# Reading a nanobody interface on a bacterial thioesterase domain

The target is a bacterial thioesterase domain-containing protein. The site is a stretch of helix bearing both hydrophobic and basic side chains, bordered by strands and several loops.

Target sequence: MSGHAEIPAGFAPLQSGGPFIQHNGPLYLRHEGSTVQFGFRVEQRHVNPMNNLHGGMMASFCDMLLPLSVHRKSSEVANRFLPTISLQIDYLAPAPLGAWVQGEAEPLRVTRSLVFAQGLVTADGVPCARVSGVFKIGPAVPPAAVE

The binder is a 126-residue nanobody, which starts as: QVQLQESGGGLVQAGGSLRLSCAASGRTKKIYFMGWYRQAPGKEREFVATIDDDGSTEYADSVKGRFTISRDNAKNTVYLQMNSLKPEDTAVYYCAAATWYSYLLNLRNPSNYEYWGQGTQVTVSS

The predicted pose of the binder on its target:
């Protein structure tokens, strides 16, 4: 089992994302060229009764994946609060206990007030979710540290 | 694609001062944040100070009032003026840079920075 299984090379703990993610994480990020990847290890606390990743935890991961990826890839909305308007997830395959869940995402369109984004999530390299989201472009968030 | 080079470290007596510099080079997007971290033997790397591209700063409590971070955007260089140095400040000091920002990332967490220098030793003798 993968309770303390090795985290893939280059990934490091996020250690942020507010109290919800701190409680339900850890989430990890890896810088790779001009992009970032996000991931987590499926642990016992993340699973449904069938020992697969709970759909709610997948949704929580996707709700971080999209805005983080938008911030990485779109200077127009860097540092802006991105409250979620819509999050739509197609669950393609189960992510079993112990799997490494990993995602990438991209902005599709940035308007005056909205960001449209999409992403793909894999479990141990196998596509397990497709996500799309719409986010409001909120106020600039000061760069003060959150601890 | 960004390279960071620290300089200015060395040996200094307690109460003394040092000024560290870190120059960024290479083909790069805008560098949003530059900062300093330090690591003493047997300890984890810890946050010292950071400065964004418009000059806003943040400091670790342990150095506030003694250290000053500043930045020259035209030269892509960050400085750390370290005054009233204490033996506890002895560490390898690392420059870090990030070309993007998200409020969802803790700026004090070194894992959120993409680029790192090789470090410069600061030793404060009693």
């Amino acid at each position: 089992m993968s309770g303390h299984a090795e985290i893939p090379a280059g990934f490091a703990p996020l250690q942020s994302g507010g109290p919800f993610i701190q409680h339900n994480g850890p989430l990890y990020l890896r810088h790779e060229g001009s992009t970032v990847q996000f991931g987590f290890r499926v642990e016992q606390r993340h699973v449904n009764p069938m020992n697969n990743l709970h759909g709610g935890m997948m949704a929580s991961f996707c709700d971080m994946l999209l805005p983080l990826s938008v911030h990485r890839k779109s200077s127009e909305v860097a540092n802006r609060f991105l409250p979620t308007i819509s999050l739509q997830i197609d669950y393609l395959a189960p992510a079993p206990l112990g799997a490494w869940v990993q995602g990438e995402a991209e902005p599709l369109r940035v308007t005056r007030s909205l960001v449209f984004a999409q992403g793909l999530v894999t479990a141990d390299g196998v596509p397990c979710a497709r996500v799309s989201g719409v986010f409001k472009i909120g106020p600039a968030v000061p760069p003060a540290a959150v601890e | 694609q960004v390279q960071l080079q620290e300089s200015g470290g060395g040996l200094v007596q307690a109460g003394g001062s040092l000024r560290l510099s870190c120059a960024a080079s290479g083909r790069t997007k805008k560098i949003y944040f530059m900062g300093w971290y330090r690591q003493a033997p047997g300890k984890e790397r810890e946050f010292v100070a950071t400065i964004d591209d418009d000059g806003s700063t943040e400091y670790a409590d342990s150095v506030k009032g003694r250290f000053t971070i500043s930045r020259d955007n035209a030269k892509n260089t960050v400085y750390l003026q370290m005054n009233s140095l204490k033996p506890e400040d002895t560490a390898v000091y690392y420059c870090a840079a990030a070309t993007w920002y998200s409020y969802l990332l803790n700026l004090r967490n070194p894992s959120n920075y993409e680029y790192w220098g090789q470090g410069t030793q600061v030793t404060v003798s009693s």

Numbering runs sequentially along each chain, without an antibody scheme. Nobody has measured binding here: every structure and outcome is computed. Each mutant is built on, and compared with, the baseline, meaning the best design so far.

## CDR3 and its neighbours against the target's loops

What does p.Tyr101Ala/p.Asn112Val do to the binder's affinity for the target?

Prediction: It lowers it sharply. In the baseline, Tyr101 of the binder's CDR3 loop rests against target Asn79 and Pro143 and hydrogen-bonds to the Pro142 backbone, while binder Asn112 only grazes the target. The mutant has no reliable binding pose. Losing the ring and hydroxyl is the likelier cause, though the mutations are not tested apart.

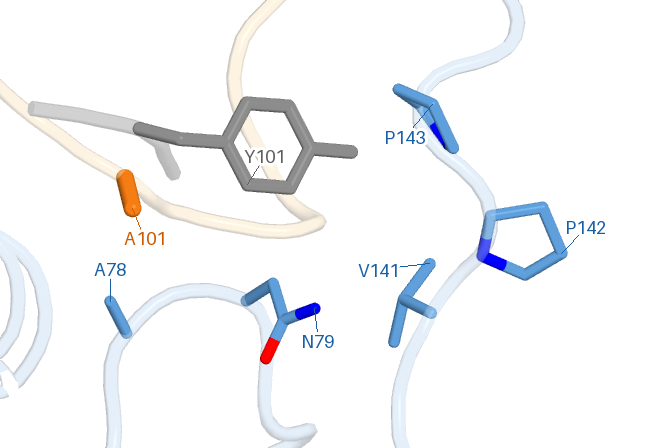
p.Tyr101Ala on the baseline pose, with the old side chain gray, the new one orange, and target residues including Asn79, Pro142 and Pro143 blue. Only one of the repeated predictions is pictured each time, with dashes for its possible hydrogen bonds; a bond that most other predictions lack is treated as absent in the text.

Say we put p.Phe33Tyr/p.Ser111Ala into the binder. Gain, loss, or no real change in binding?

Prediction: A large loss. Phe33 in CDR1 lies against target Pro143, and Ser111 in CDR3 brushes target Ala12, Pro13, Leu29 and His31. One position gains a hydroxyl and the other loses one, and the binder can no longer be placed with confidence. These modest contacts do not explain so large an effect.

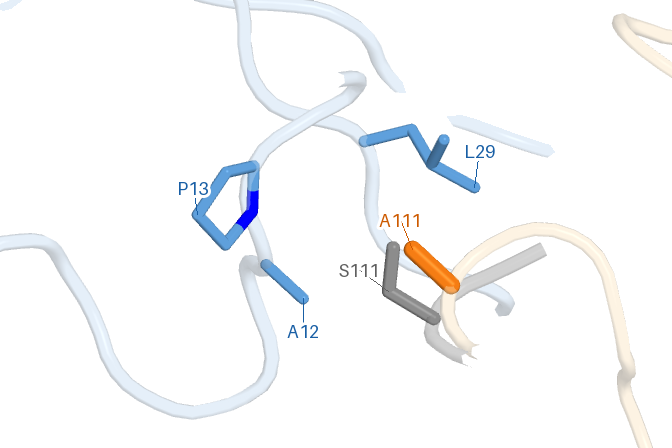
p.Ser111Ala on the baseline pose, beside target Ala12, Pro13 and Leu29.

Is the p.Thr99Glu/p.Tyr101Ala mutant a poorer binder than the baseline?

Prediction: Yes, a far poorer one. Binder Thr99 sits just within reach of target Arg72, so a glutamate could in principle form a salt bridge. No convincing complex emerges, suggesting that any such attraction cannot replace the Tyr101 ring.

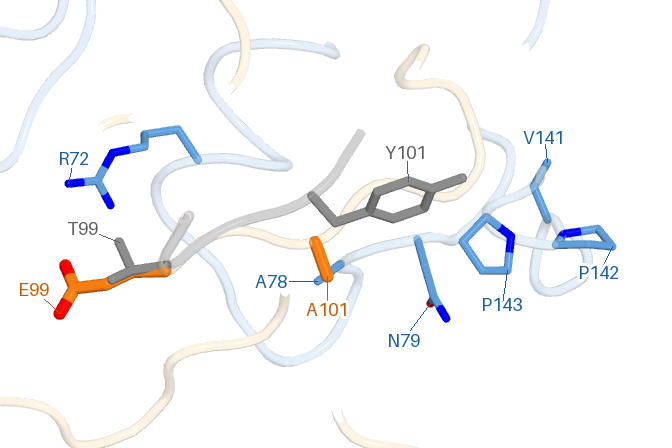
p.Thr99Glu/p.Tyr101Ala on the baseline pose, with target Arg72, Asn79 and Pro143.

True or false: p.Phe33Tyr/p.Asn109Glu would outperform the baseline in binding the target.

Prediction: False, it would underperform badly. Asn109 in CDR3 leans on target Gln15 and hydrogen-bonds to it. Glutamate brings a charge and lacks the amide's hydrogen-bond donor, while tyrosine again adds a hydroxyl near target Pro143. Either could account for the loss of a dependable pose.

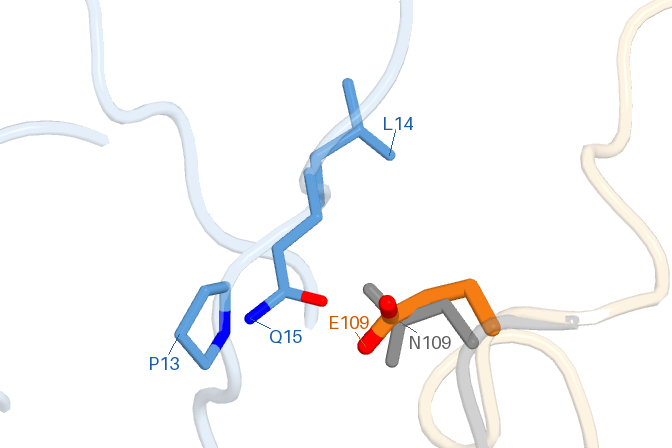
p.Asn109Glu on the baseline pose, beside target Pro13, Leu14 and Gln15.

Claim: p.Phe33Ile/p.Tyr101Glu is a better binder than the baseline. Agree or disagree?

Prediction: Disagree; it binds far worse. Both original binder rings lie against target Pro143, and proline generally pairs well with aromatic faces. A branched aliphatic chain and a carboxylate offer no such face, which may be why the mutant finds no settled position.

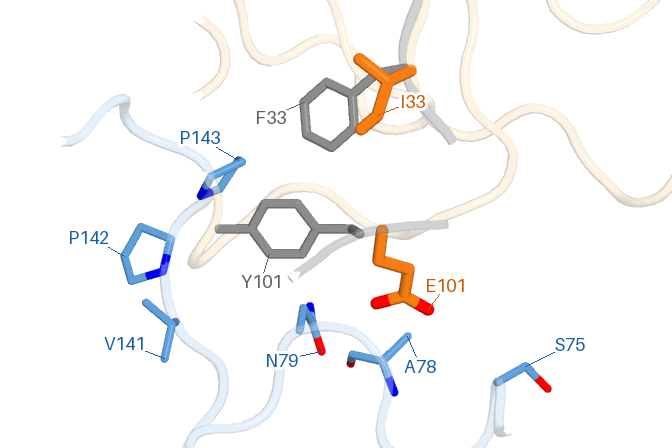
p.Phe33Ile/p.Tyr101Glu on the baseline pose, with target Ala78, Asn79 and Pro143.

## Across the helix and the strands

What does p.Glu58Phe/p.Leu104Ala do to affinity?

Prediction: It lowers it greatly. Leu104 in CDR3 covers a hydrophobic patch on the target helix, made of Met64, Pro67 and Leu68, while its backbone bonds to target Ser16 and Gly17. Alanine is probably too short for that patch. Phenylalanine in CDR2 also cannot keep Glu58's hydrogen bond to the target Ala145 backbone, and with the mutant's placement uncertain, the blame stays shared.

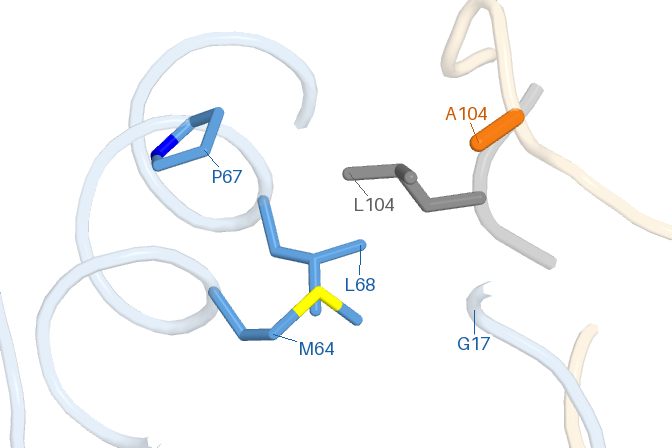
p.Leu104Ala on the baseline pose, with target Gly17, Met64, Pro67 and Leu68.

Say we introduce p.Leu107Tyr/p.Ser111Ala into CDR3. Gain, loss, or no real change?

Prediction: A gain. Where Ser111 only skimmed the target, Ala111 makes a backbone hydrogen bond to target His31. Tyr107 gives up leucine's contact with target Pro143 and finds no steady partner. Binder Trp100 trades target His71 for Phe38, binder Tyr101 gains a backbone-to-backbone bond with target Asn79, and binder Glu58 stops resting on target Ala145.

The loop seems to reseat itself, though neither mutation can be credited alone. Since Ala111 is acceptable here, its earlier partner p.Phe33Tyr looks more suspect. Both mutations enter the baseline.

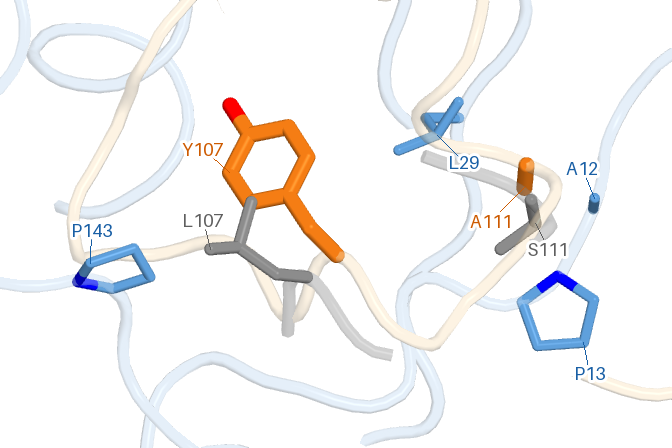
p.Leu107Tyr/p.Ser111Ala with target Ala12, Pro13, Leu29 and Pro143.

Is p.Tyr32Met/p.Leu104Pro a poorer binder than this new baseline?

Prediction: Yes, much poorer, with no trustworthy pose. Tyr32 in CDR1 now lies against target Ala78, and methionine removes its ring. Proline at binder position 104 shortens the reach toward the helix and constrains a backbone that bonds to target Ser16, plausibly harming both packing and loop shape.

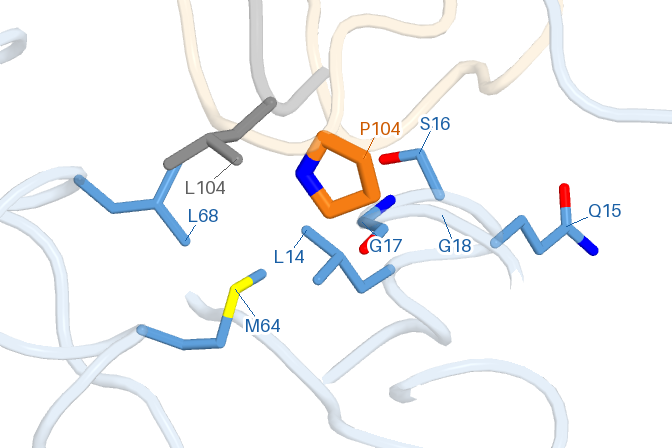
p.Leu104Pro on the baseline pose, with target Ser16, Gly17, Met64 and Leu68.

True or false: p.Tyr101Leu/p.Leu104Gly would outperform the baseline.

Prediction: False, it would fall far short. Leucine keeps binder position 101 hydrophobic but offers no flat ring to target Asn79 and Pro143. Glycine at 104 leaves nothing to cover the helix patch and makes the loop more flexible. Both may contribute to the failure to dock convincingly.

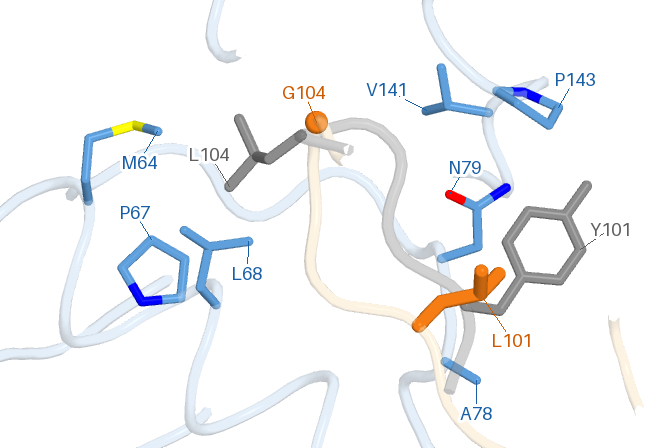
p.Tyr101Leu/p.Leu104Gly on the baseline pose, with target Met64, Pro67, Leu68, Asn79 and Pro143.

## Polar contacts at the rim and the centre

Claim: p.Lys29Gln/p.Asn109Ile binds better than the baseline. Agree or disagree?

Prediction: Disagree; it is about equal. Glutamine in CDR1 removes a positive charge close to target Arg72. Ile109 still rests on target Gln15 but loses the hydrogen bonds that Asn109 now makes to the target backbone at Pro13 and Leu14. Binder Trp100 picks up target Leu68, while binder Leu104 leaves target Met64. Gains and losses may cancel, and the baseline stays.

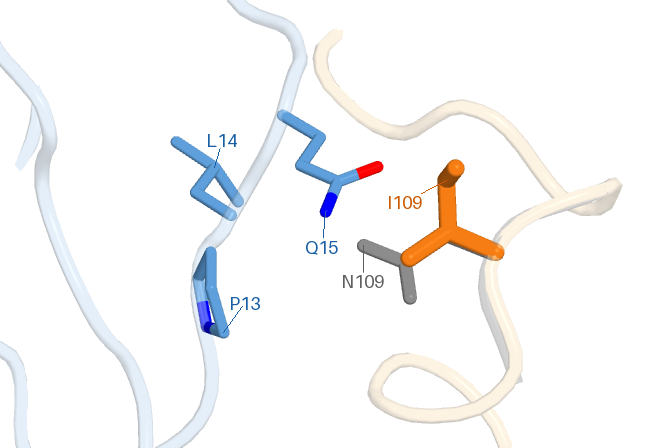
p.Asn109Ile beside target Pro13, Leu14 and Gln15.

What does p.Tyr32Glu/p.Tyr103Phe do to affinity?

Prediction: It lowers it steeply, leaving no credible pose. Tyr103 in CDR3 nestles among target His71, Asn79, Arg80, Phe81 and Val141, with its hydroxyl bonded to the Leu82 backbone. Phenylalanine keeps the ring but could leave that backbone group unsatisfied. Replacing binder Tyr32 with a charge beside the nonpolar target Ala78 may also hurt.

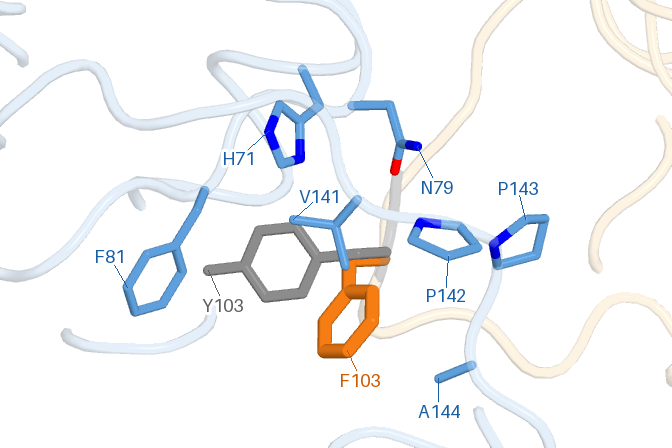
p.Tyr103Phe on the baseline pose, with target His71, Asn79, Phe81 and Val141.

Say we make p.Tyr107Phe/p.Asn109Ser. Gain, loss, or no real change?

Prediction: A loss. Neither ring at binder position 107 touches the target steadily. Ser109 stays against target Gln15 without the bonds to Pro13 and Leu14. Binder Leu105 and Ala111 gain packing, but binder Trp100 loses target Val36 and Phe38, and binder Tyr32 loses target Ala78. The Ile109 mutant lacks the same hydrogen bonds yet ties, so this wider shift may matter more.

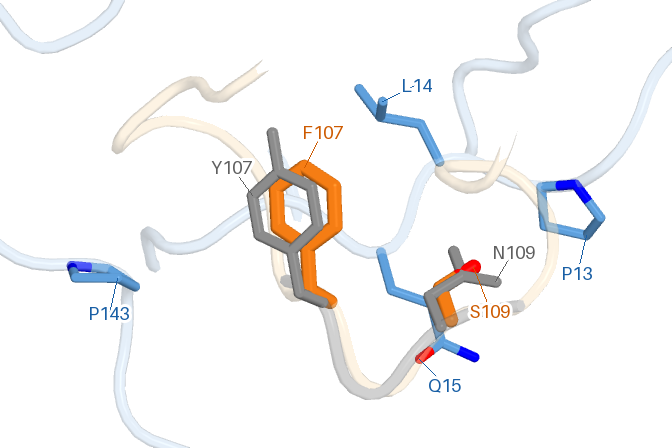
p.Tyr107Phe/p.Asn109Ser with target Pro13, Leu14, Gln15 and Pro143.

Is p.Ser102Ile/p.Tyr113Phe a poorer binder than the baseline?

Prediction: Yes, by a wide margin. Ser102 in CDR3 tucks against target His71 and hydrogen-bonds to it, whereas binder Tyr113 scarcely reaches target His31. Isoleucine removes that bond and adds bulk against the helix, making it the likelier reason that no clear pose survives.

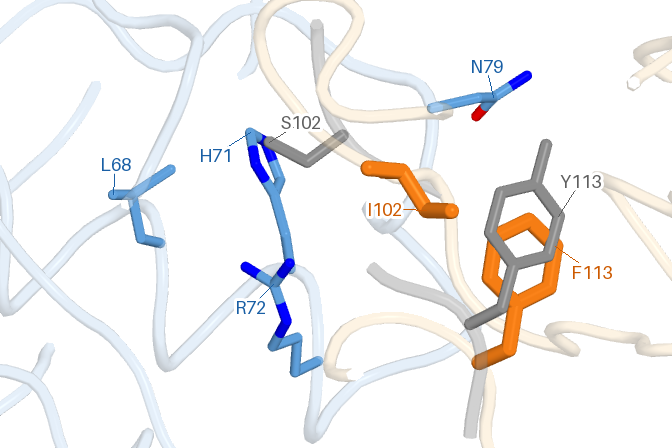
p.Ser102Ile/p.Tyr113Phe with target Leu68, His71, Arg72 and Asn79.

## CDR1, CDR2 and the flanks of CDR3

True or false: p.Phe33Trp/p.Asn112Val would outperform the baseline.

Prediction: True, it would outperform it. The local contacts hardly explain why: Trp33 touches target Pro143 more lightly than phenylalanine does, and Val112 grazes target Leu29 and His31 but no longer Leu14. Binder Glu114 now packs against its salt-bridge partner, target Arg72, so the benefit may be indirect. Both mutations join the baseline. That Val112 is acceptable here points to p.Tyr101Ala as the trouble in the first mutant.

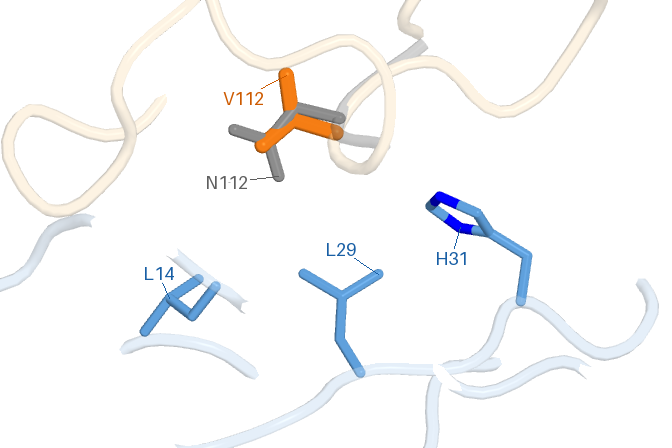
p.Asn112Val beside target Leu14, Leu29 and His31.

Claim: p.Glu58Asp/p.Asn109Glu binds better than the updated baseline. Agree or disagree?

Prediction: Disagree; it binds much worse and has no assured placement. Binder Glu58 now lies against target Val146, which the shorter aspartate may not reach. Glu109 would put a carboxylate where an amide bonds to the target backbone at Pro13 and Leu14, probably a poorer match for backbone carbonyls than a neutral side chain.

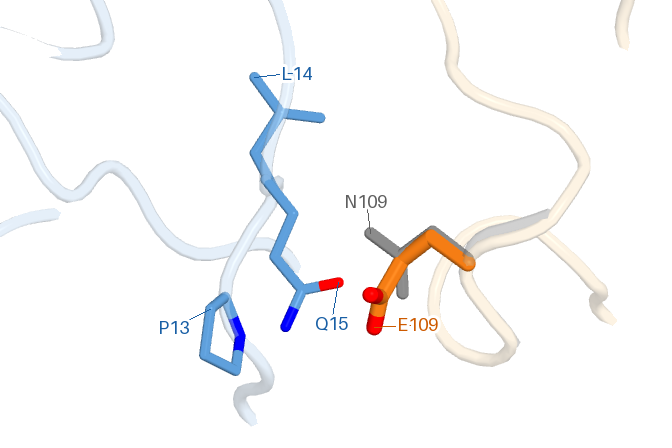
p.Asn109Glu on the baseline pose, near target Pro13, Leu14 and Gln15.

What does p.Asp54Gly/p.Tyr101Ala do to affinity?

Prediction: It lowers it heavily, and the pose becomes unreliable. Asp54 in CDR2 has no lasting target contact, although glycine could loosen its loop. Binder Tyr101 packs against target Asn79 and bonds to it backbone to backbone. Alanine could still make that bond, so the ring may be what holds the backbone in position.

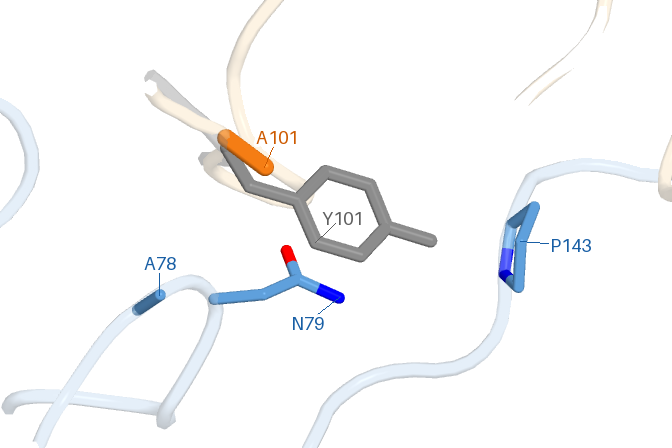
p.Tyr101Ala on the baseline pose, with target Ala78, Asn79 and Pro143.

Say we build p.Tyr101Ala/p.Asn109Glu. Gain, loss, or no real change?

Prediction: A large loss, with no well-defined complex. The binder gives up both the ring against target Asn79 and the amide facing target Pro13 and Leu14. Each mutation fares badly in every pairing tried, although neither is tested alone.

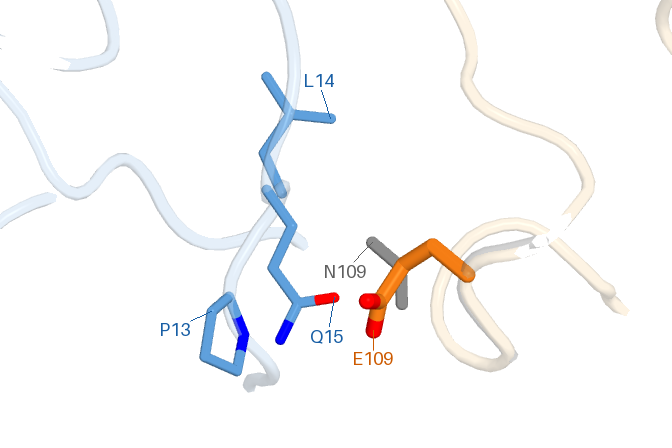
p.Asn109Glu on the baseline pose, with target Pro13, Leu14 and Gln15.

## The whole interface

The best design carries p.Phe33Trp/p.Leu107Tyr/p.Ser111Ala/p.Asn112Val. It is predicted to bind far better than the start, with moderate confidence in the modelled interface.

Final sequence: QVQLQESGGGLVQAGGSLRLSCAASGRTKKIYWMGWYRQAPGKEREFVATIDDDGSTEYADSVKGRFTISRDNAKNTVYLQMNSLKPEDTAVYYCAAATWYSYLLNYRNPAVYEYWGQGTQVTVSS

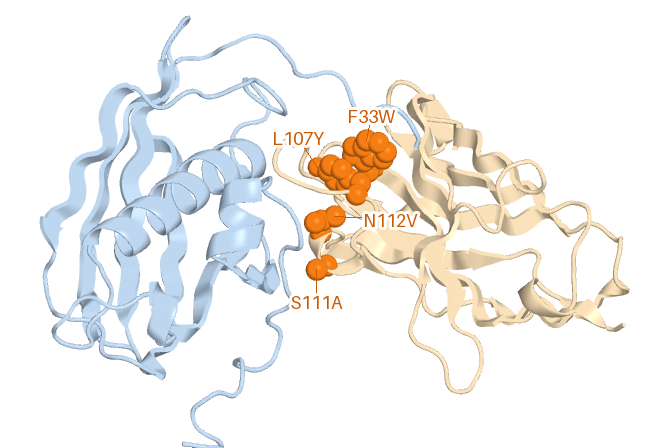
The final complex, with the target pale blue, the binder pale orange and the side chains that differ from the start as orange spheres.

So what does this target want from a binder? The predictions favor keeping the CDR3 stretch from Trp100 to Leu105. It supplies a large aromatic at 100 against target His31, Val36, Phe38 and Arg72, a tyrosine at 101 against target Asn79, and a small hydrogen-bonding residue at 102 for target His71. A tyrosine at 103 reaches the target Leu82 backbone, and leucines at 104 and 105 cover the helix around target Leu68. Binder Trp100, Leu105 and the acidic Glu114 opposite target Arg72 are supported by contacts alone, since no mutant changes them.

Around this core, the predictions favor Tyr107 paired with Ala111, Trp33 paired with Val112, and a neutral residue at binder position 109, where asparagine can bond to the target backbone. Because every mutation comes with a partner, the warnings are inferences. In the binder, the predictions disfavor losing the ring at 101 or the hydroxyl at 103, adding bulk at 102, shrinking or kinking 104, and placing glutamate at 109 or tyrosine at 33.